Researcher: Which surface does the binder cover? The target is a putative Se/S carrier protein-like domain-containing protein from Oscillospiraceae, possibly just one domain of it, and the binder is an antibody Fv.

Target sequence: MNFEYCLIVFNSTHAAMAAEKALKGSFEITIMPTLREISQSCGISVRFLPGDYDAVKAFLPGSPVPEGSYTIYGVARVDGKVVPQQLYPELA

Starting heavy and light chains: VH: DVQLQQSGAELVRPGASVKLSCKASGYDVLYLPLHWVKQTPVHGLEWIGAIFIGFGNTAYSQKFKGKATKTADKSSSTAYMELRSLTSEDSAVYYCTIPTRKRGFKQYWGQGTLVTVSS VL: DIVMTQSPKSMSMSVGERVTLSCKASENVKNLFSWYQQKPEQSPKLLIYGASNRYTGVPDRFTGSGSATDFTLTLSSVQAEDLADYYCGQLEVKLITFGAGTKLELK

The two are predicted to dock like this:
Amino acid sequence: MNFEYCLIVFNSTHAAMAAEKALKGSFEITIMPTLREISQSCGISVRFLPGDYDAVKAFLPGSPVPEGSYTIYGVARVDGKVVPQQLYPELA
Amino acid sequence: DVQLQQSGAELVRPGASVKLSCKASGYDVLYLPLHWVKQTPVHGLEWIGAIFIGFGNTAYSQKFKGKATKTADKSSSTAYMELRSLTSEDSAVYYCTIPTRKRGFKQYWGQGTLVTVSS
Amino acid sequence: DIVMTQSPKSMSMSVGERVTLSCKASENVKNLFSWYQQKPEQSPKLLIYGASNRYTGVPDRFTGSGSATDFTLTLSSVQAEDLADYYCGQLEVKLITFGAGTKLELK
């Protein structure tokens, strides 16, 4: 599935703000509202380029972003509908 | 663009300490990780660790824990690395480097600092 | 720790010959993989990033290929200015690992 973008969602606004600060120097990112298709406690998400997924995933551990505070989705459009797919943590 | 200016060559005796510097200039340098790399003929390039100048977060290679201490001065955008209890095995060229994927992948290198440990 | 194994340690070539350098990672590094050129008394310079993408200004005679654990750098026709040491490396947040290098010499 070709993703239009990737989205990091967070369990708190604090984690979202930490992620924006940590990523904005190294990656092309955008803050956006968390998609309604994603069940979530925090309404703020970080959008980034799908081609940067492996690099972002490798960057986040050891960064100022708390471990366990985020989930990464790939977002595609299928038949006009927004379809998020969880990429990290990987589902069994 | 980012520019990295490193401190000058050091000639030191065994058992001493040395503090190297790397001044970063350019847009957004406080939000970029700065990495330190050691180069010797025997081992080639070895990663020492990284620091975010603006955040203060650090990471160290397991090999260099206890040998190297990284600090930074946010106001001058300068990263420092102190090497303690020097031996001849610490004689090397030390680089600072900054990778980024903003506006395409790029990696900037300092000019290197030669450290010679000799009696 | 990830180990990057480069081969050969050195090679001597004539101008115009095709050269292939190898780098193998002990673990899957995806495409978080780069090749560097270092000429005497200079800092390393990025040649290839993301396993196969040429950095700005790198001649098209340099081609990177591979993924996961096995990577190659190919020079289709070696030039005199290509005399240098070549390093592979992987970049992760926790660890950056380099190979020991390959020295390319002209006969």

Modeller: It covers two helical stretches of the target, around Lys21 to Ser26 and Gly51 to Phe59, and the loops after them, which carry Phe27, Glu28 and Pro64. Numbering runs sequentially along each chain, without an antibody scheme. The structures and binding outcomes are all predictions, with no measured affinities behind them.

Researcher: What comes of heavy Phe55→Leu + heavy Arg103→Gly + light Val93→Pro?

Modeller: The combination is expected to help and becomes the parent sequence. In CDR-H2, leucine keeps the phenylalanine's contacts with target Lys21, Ala22 and Pro64. Heavy 103, in CDR-H3, hydrogen-bonds to target Glu28 through its backbone, which glycine still does. Light Pro93 in CDR-L3 reaches target Phe27 as well as Phe59. That extra nonpolar contact may contribute, though no mutation is isolated.

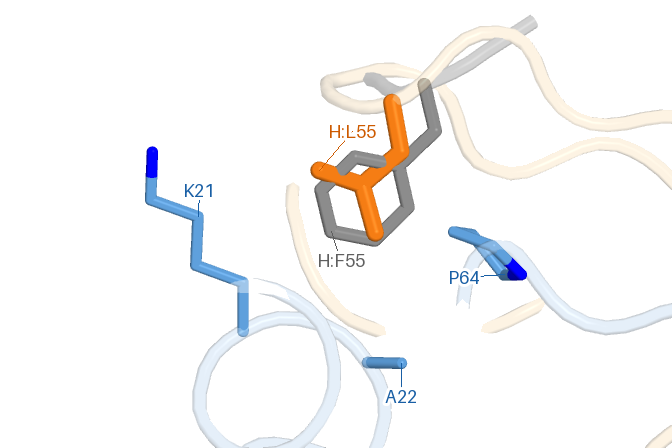
Heavy Phe55→Leu beside target Lys21, Ala22 and Pro64, with the old side chain gray, the new one orange and target residues blue. Here and below, any dashes link polar atoms that lie close in one sampled model; the text follows the consensus of the predictions, so the two can differ.

Researcher: How does heavy Arg101→Glu + light Leu32→Gln fare?

Modeller: This is expected to be a much weaker binder, with no reliable placement on the target. Heavy Arg101 in CDR-H3 forms a salt bridge with target Asp52 and lies against Phe27 and Ala55, so glutamate would probably face repulsion. Glutamine also makes a nonpolar CDR-L1 contact with target Asp54 and Ala55 polar. The parent sequence stays.

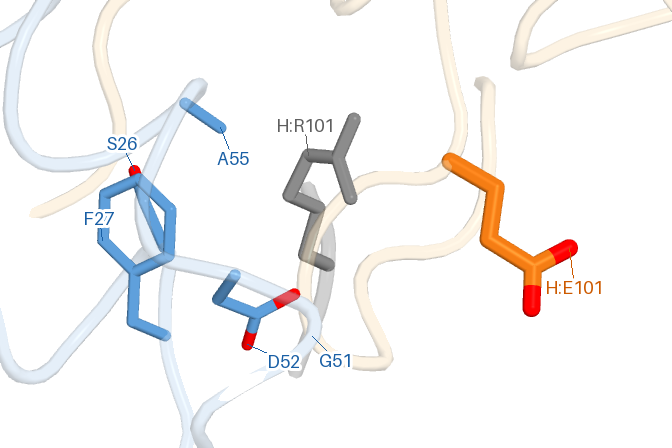
Heavy Arg101→Glu with target Ser26, Phe27, Asp52 and Ala55.

Researcher: And heavy Phe52→Trp + heavy Lys102→Trp?

Modeller: The pair is predicted to be strongly deleterious and is dropped. Heavy Phe52 in CDR-H2 rests on target Phe59, while heavy Lys102 runs along target Gly25, Phe27 and Glu28 and hydrogen-bonds to the backbones of Lys24 and Ser26. Tryptophan may be too bulky at either site, but the variant gives no dependable structure to inspect.

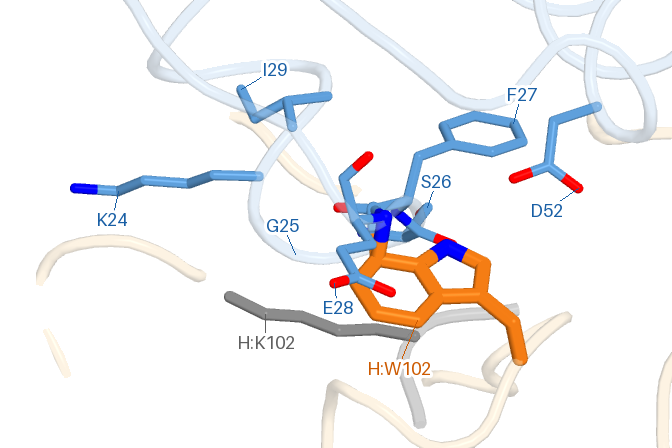
Heavy Lys102→Trp beside the target stretch from Lys24 to Ile29.

Researcher: What about heavy Leu55→Ala + heavy Gly103→Asp?

Modeller: These are predicted to be beneficial, giving a new parent sequence. Alanine retains only target Pro64, and aspartate keeps the backbone bond while placing its charge near the like-charged target Glu28. Neither explains a gain, but contacts shift elsewhere. Heavy Asp28 gains a salt bridge to target Lys24 as heavy Tyr31 leaves it, heavy Phe52 reaches target Ser63, and heavy Asn57 moves from target Pro64 to Gly62. The benefit may come from this resettling.

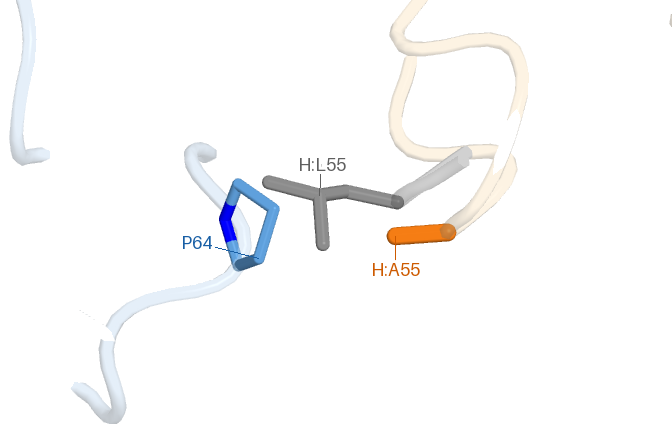
Heavy Leu55→Ala next to target Pro64.

Researcher: Where does heavy Phe52→Asp + light Lys94→Leu lead?

Modeller: It is expected to hurt badly, leaving the docking uncertain, and is not kept. Aspartate puts a charge where the ring meets target Phe59, Ser63 and Pro64. Light Lys94 in CDR-L3 lies on target Ala58 and Phe59 and hydrogen-bonds to the backbones of Phe59 and Pro61, which a leucine side chain cannot do. Either change could be responsible.

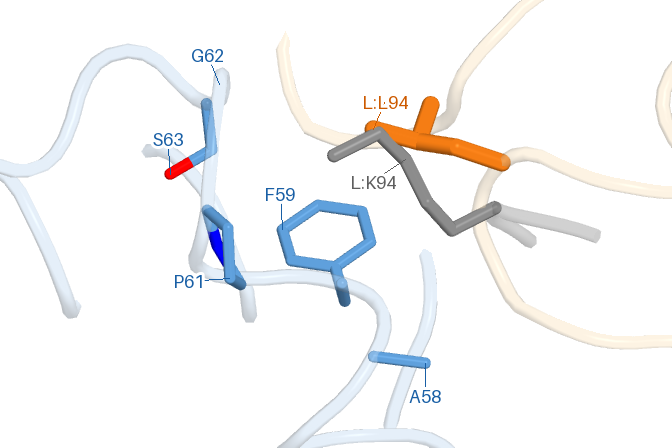
Light Lys94→Leu with target Ala58, Phe59 and Pro61.

Researcher: What happens with heavy Asp28→Leu + heavy Asp103→Ser + light Leu32→Ile?

Modeller: A much weaker binder is expected, so the parent sequence stands. No convincing complex emerges. Leucine in CDR-H1 cannot keep the salt bridge to target Lys24, and isoleucine branches differently beside target Asp54. Serine would remove the like charge near target Glu28, but any relief is insufficient in this combination.

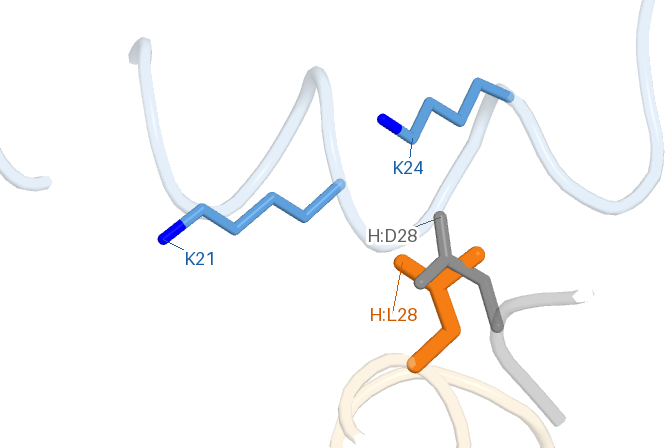
Heavy Asp28→Leu near target Lys21 and Lys24.

Researcher: How about heavy Phe52→Gln + heavy Asp103→Tyr?

Modeller: Together they are predicted to be highly deleterious, with no settled binding mode, and are discarded. Glutamine brings a polar amide to target Phe59 and Pro64, which plausibly prefer a nonpolar partner. Heavy 103 keeps its backbone bond as arginine, glycine or aspartate, so the earlier contacts say little about tyrosine's part.

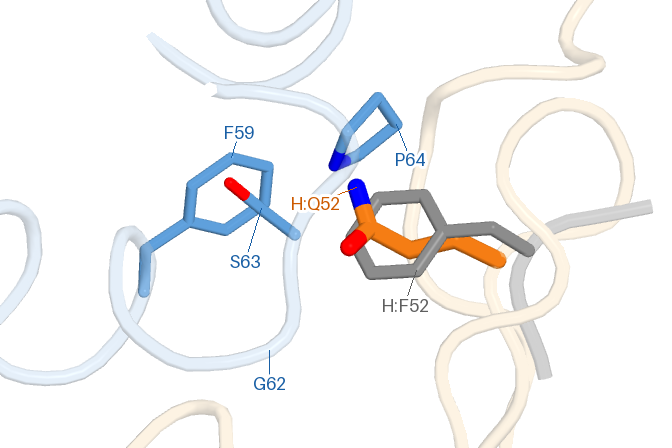
Heavy Phe52→Gln with target Phe59, Ser63 and Pro64.

Researcher: What is the prediction for heavy Asp28→Arg + light Leu32→Val?

Modeller: Expect this to hurt severely; the parent sequence is retained. Arginine would turn the attraction to target Lys24 into repulsion, and valine offers less reach toward target Asp54. Both are inferences, since the variant cannot be placed with confidence.

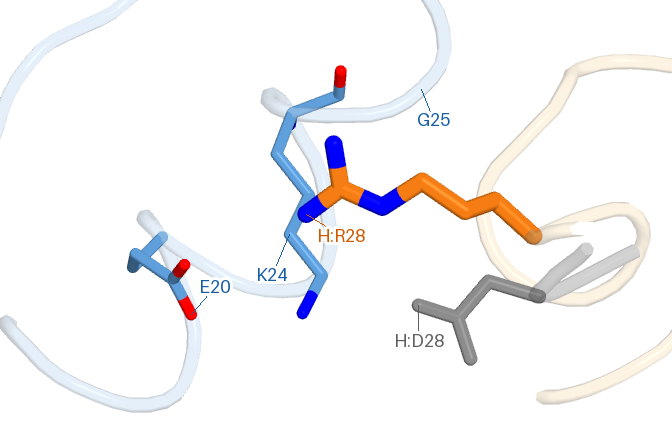
Heavy Asp28→Arg near target Glu20, Lys24 and Gly25.

Researcher: And heavy Phe52→His + heavy Arg101→Tyr + light Lys30→Asp?

Modeller: This trial is expected to yield a far weaker binder and is set aside, its orientation unresolved. The parent sequence pairs heavy Arg101 with target Asp52, and light Lys30 in CDR-L1 with target Asp54. Both salt bridges would go, with a repelling charge introduced at light 30. Histidine also makes the ring against target Phe59 more polar.

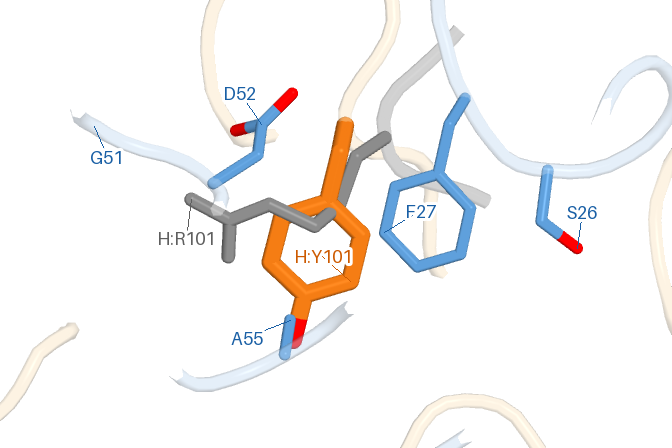
Heavy Arg101→Tyr with target Phe27, Gly51, Asp52 and Ala55.

Researcher: What does heavy Tyr27→Met + heavy Thr100→Pro do?

Modeller: It is predicted to be very deleterious and goes no further. Heavy Tyr27 in CDR-H1 hydrogen-bonds to target Lys24, a role methionine fills poorly. Heavy Thr100 touches target Ser26, and proline there might distort the CDR-H3 backbone just before Arg101 and Lys102. There is no trustworthy model of the complex to confirm this.

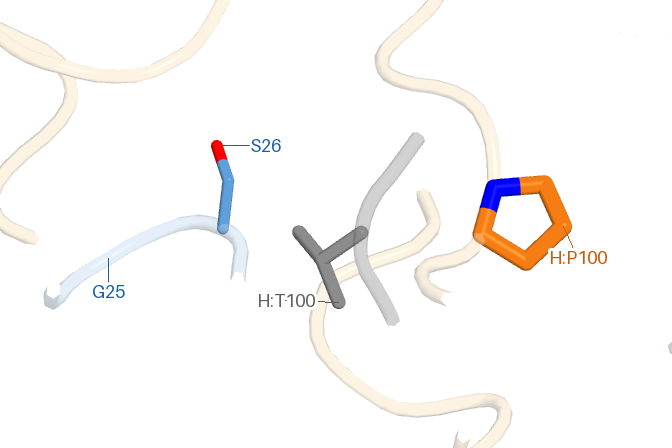
Heavy Thr100→Pro beside target Gly25 and Ser26.

Researcher: What about heavy Phe52→Met + heavy Asn57→Asp?

Modeller: The pair is expected to help and is carried forward as the parent sequence. Methionine keeps target Phe59 and Pro64 while releasing Ser63. Aspartate, also in CDR-H2, loses the asparagine's hydrogen bonds to the backbones of target Gly62 and Ser63 and makes no lasting contact. Heavy Lys102 picks up contact with target Glu28. A flexible nonpolar side chain may suit heavy 52, but these contacts do not clearly explain the gain.

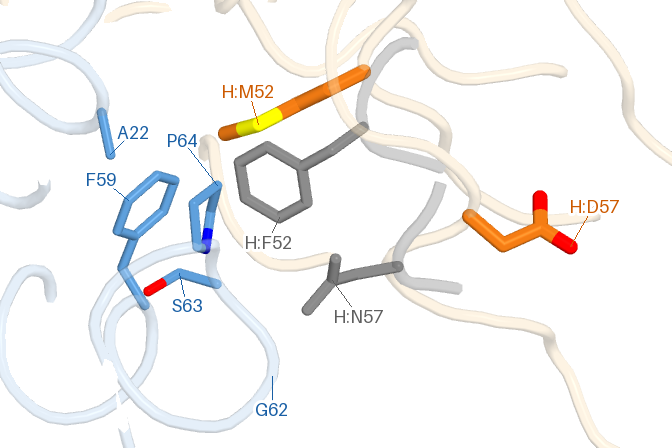
Heavy Phe52→Met + heavy Asn57→Asp near target Phe59, Gly62, Ser63 and Pro64.

Researcher: How does light Leu32→His + light Pro93→Leu compare?

Modeller: It is expected to be a far weaker binder, so the parent sequence holds. Histidine only grazes target Asp54 and loses Ala55, while leucine keeps target Phe27 and Phe59 but loses Ser26. Light Lys30 also parts from target Asp54, and heavy Met52 from Pro64. Heavy Tyr31 gains target Ala22 and Pro64, apparently too little to offset a looser light chain.

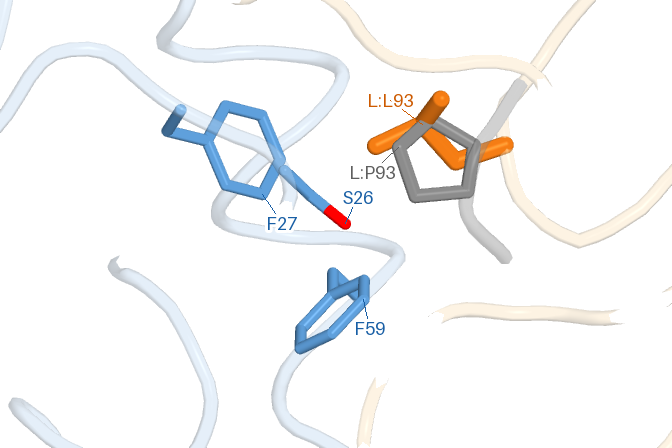
Light Pro93→Leu with target Ser26, Phe27 and Phe59.

Researcher: And heavy Asp28→Asn + heavy Tyr31→Ile + heavy Lys102→His?

Modeller: These are expected to hurt greatly and are not adopted. The binder finds no well-defined position. Asparagine lacks the charge that pairs with target Lys24, and isoleucine replaces the CDR-H1 ring lying on target Lys21. Histidine is shorter than lysine and may not reach the backbone of target Lys24.

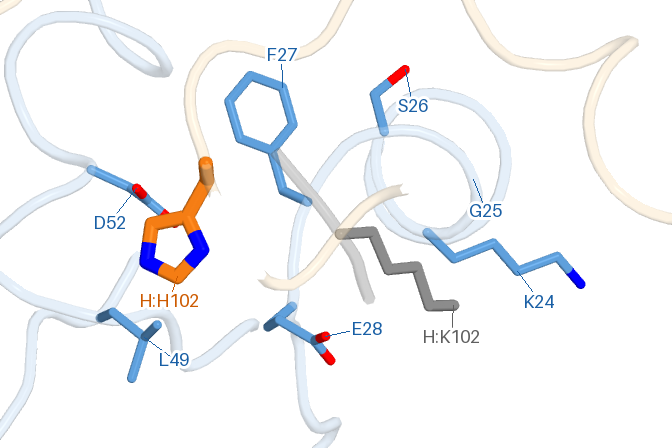
Heavy Lys102→His beside target Lys24 to Glu28.

Researcher: What follows from heavy Met52→Arg + heavy Arg101→Tyr + light Lys94→Ser?

Modeller: The set is predicted to be strongly deleterious, with no credible docking, and the parent sequence remains. Arginine brings charge to target Phe59 and Pro64, and tyrosine cannot form the salt bridge to Asp52. Serine is probably too short to lie across target Ala58 and Phe59 and reach the Pro61 backbone.

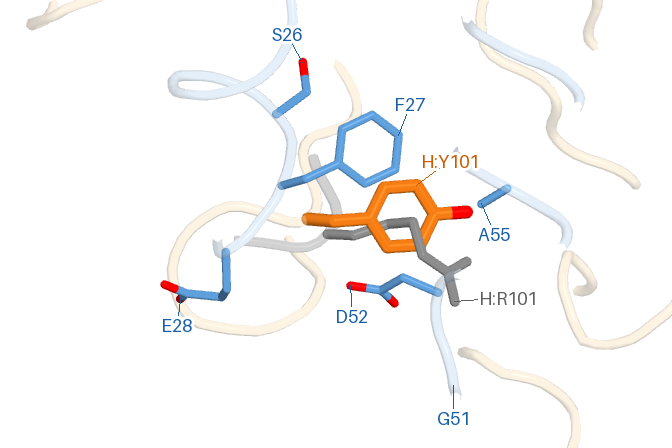
Heavy Arg101→Tyr with target Ser26, Phe27, Asp52 and Ala55.

Researcher: What about heavy Pro99→Leu + heavy Arg101→Lys + light Pro93→Met?

Modeller: Again a much weaker binder is expected, with an uncertain placement, and it is dropped. Lysine keeps the charge but may not both pair with target Asp52 and bond to the Gly51 backbone as arginine does. Heavy Pro99 only brushes target Ser26, whereas light Pro93 sits against Ser26, Phe27 and Phe59. Losing either proline could also loosen a loop, so lysine cannot be singled out.

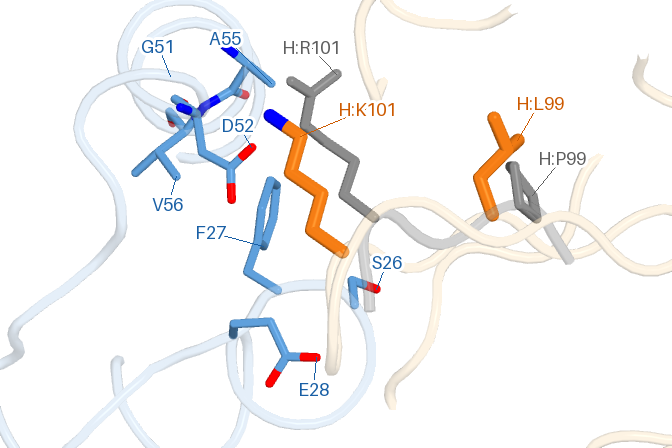
Heavy Arg101→Lys + heavy Pro99→Leu near target Ser26, Phe27, Gly51 and Asp52.

Researcher: Which design comes out best overall?

Modeller: The one carrying heavy Phe52→Met + heavy Phe55→Ala + heavy Asn57→Asp + heavy Arg103→Asp + light Val93→Pro. It is expected to be a much stronger binder than the start, and its interface is confidently predicted.

Final sequences: VH: DVQLQQSGAELVRPGASVKLSCKASGYDVLYLPLHWVKQTPVHGLEWIGAIMIGAGDTAYSQKFKGKATKTADKSSSTAYMELRSLTSEDSAVYYCTIPTRKDGFKQYWGQGTLVTVSS VL: DIVMTQSPKSMSMSVGERVTLSCKASENVKNLFSWYQQKPEQSPKLLIYGASNRYTGVPDRFTGSGSATDFTLTLSSVQAEDLADYYCGQLEPKLITFGAGTKLELK

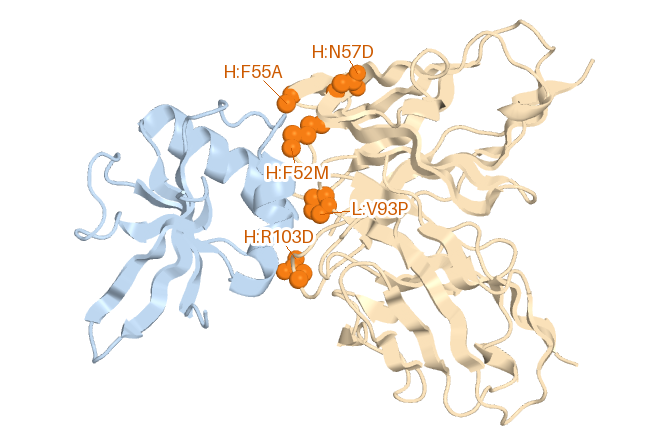
The whole final complex, with the target pale blue, the binder pale orange and side chains that differ from the start as orange spheres.

Researcher: So what does this target want from a binder?

Modeller: The predictions favor a CDR-H3 that bonds backbone to backbone with target Ser26, with heavy Arg101 reaching Asp52 and heavy Lys102 lying along Lys24 to Glu28. Complementary charges flank it: heavy Asp28 for target Lys24, and light Lys30 for target Asp54. Around target Phe27, Phe59 and Pro64, they favor nonpolar side chains, namely light Pro93 and methionine or phenylalanine at heavy 52. Light Leu32 covers target Asp54 and Ala55, and light Lys94 reaches the Pro61 backbone. Heavy 55 can be small, and heavy 103 accepts quite different side chains.

They argue against removing or reversing those salt bridges, putting polar, charged or oversized groups at heavy 52, and replacing heavy Lys102 or light Leu32. Every trial combines mutations, so these are patterns across variants rather than isolated effects.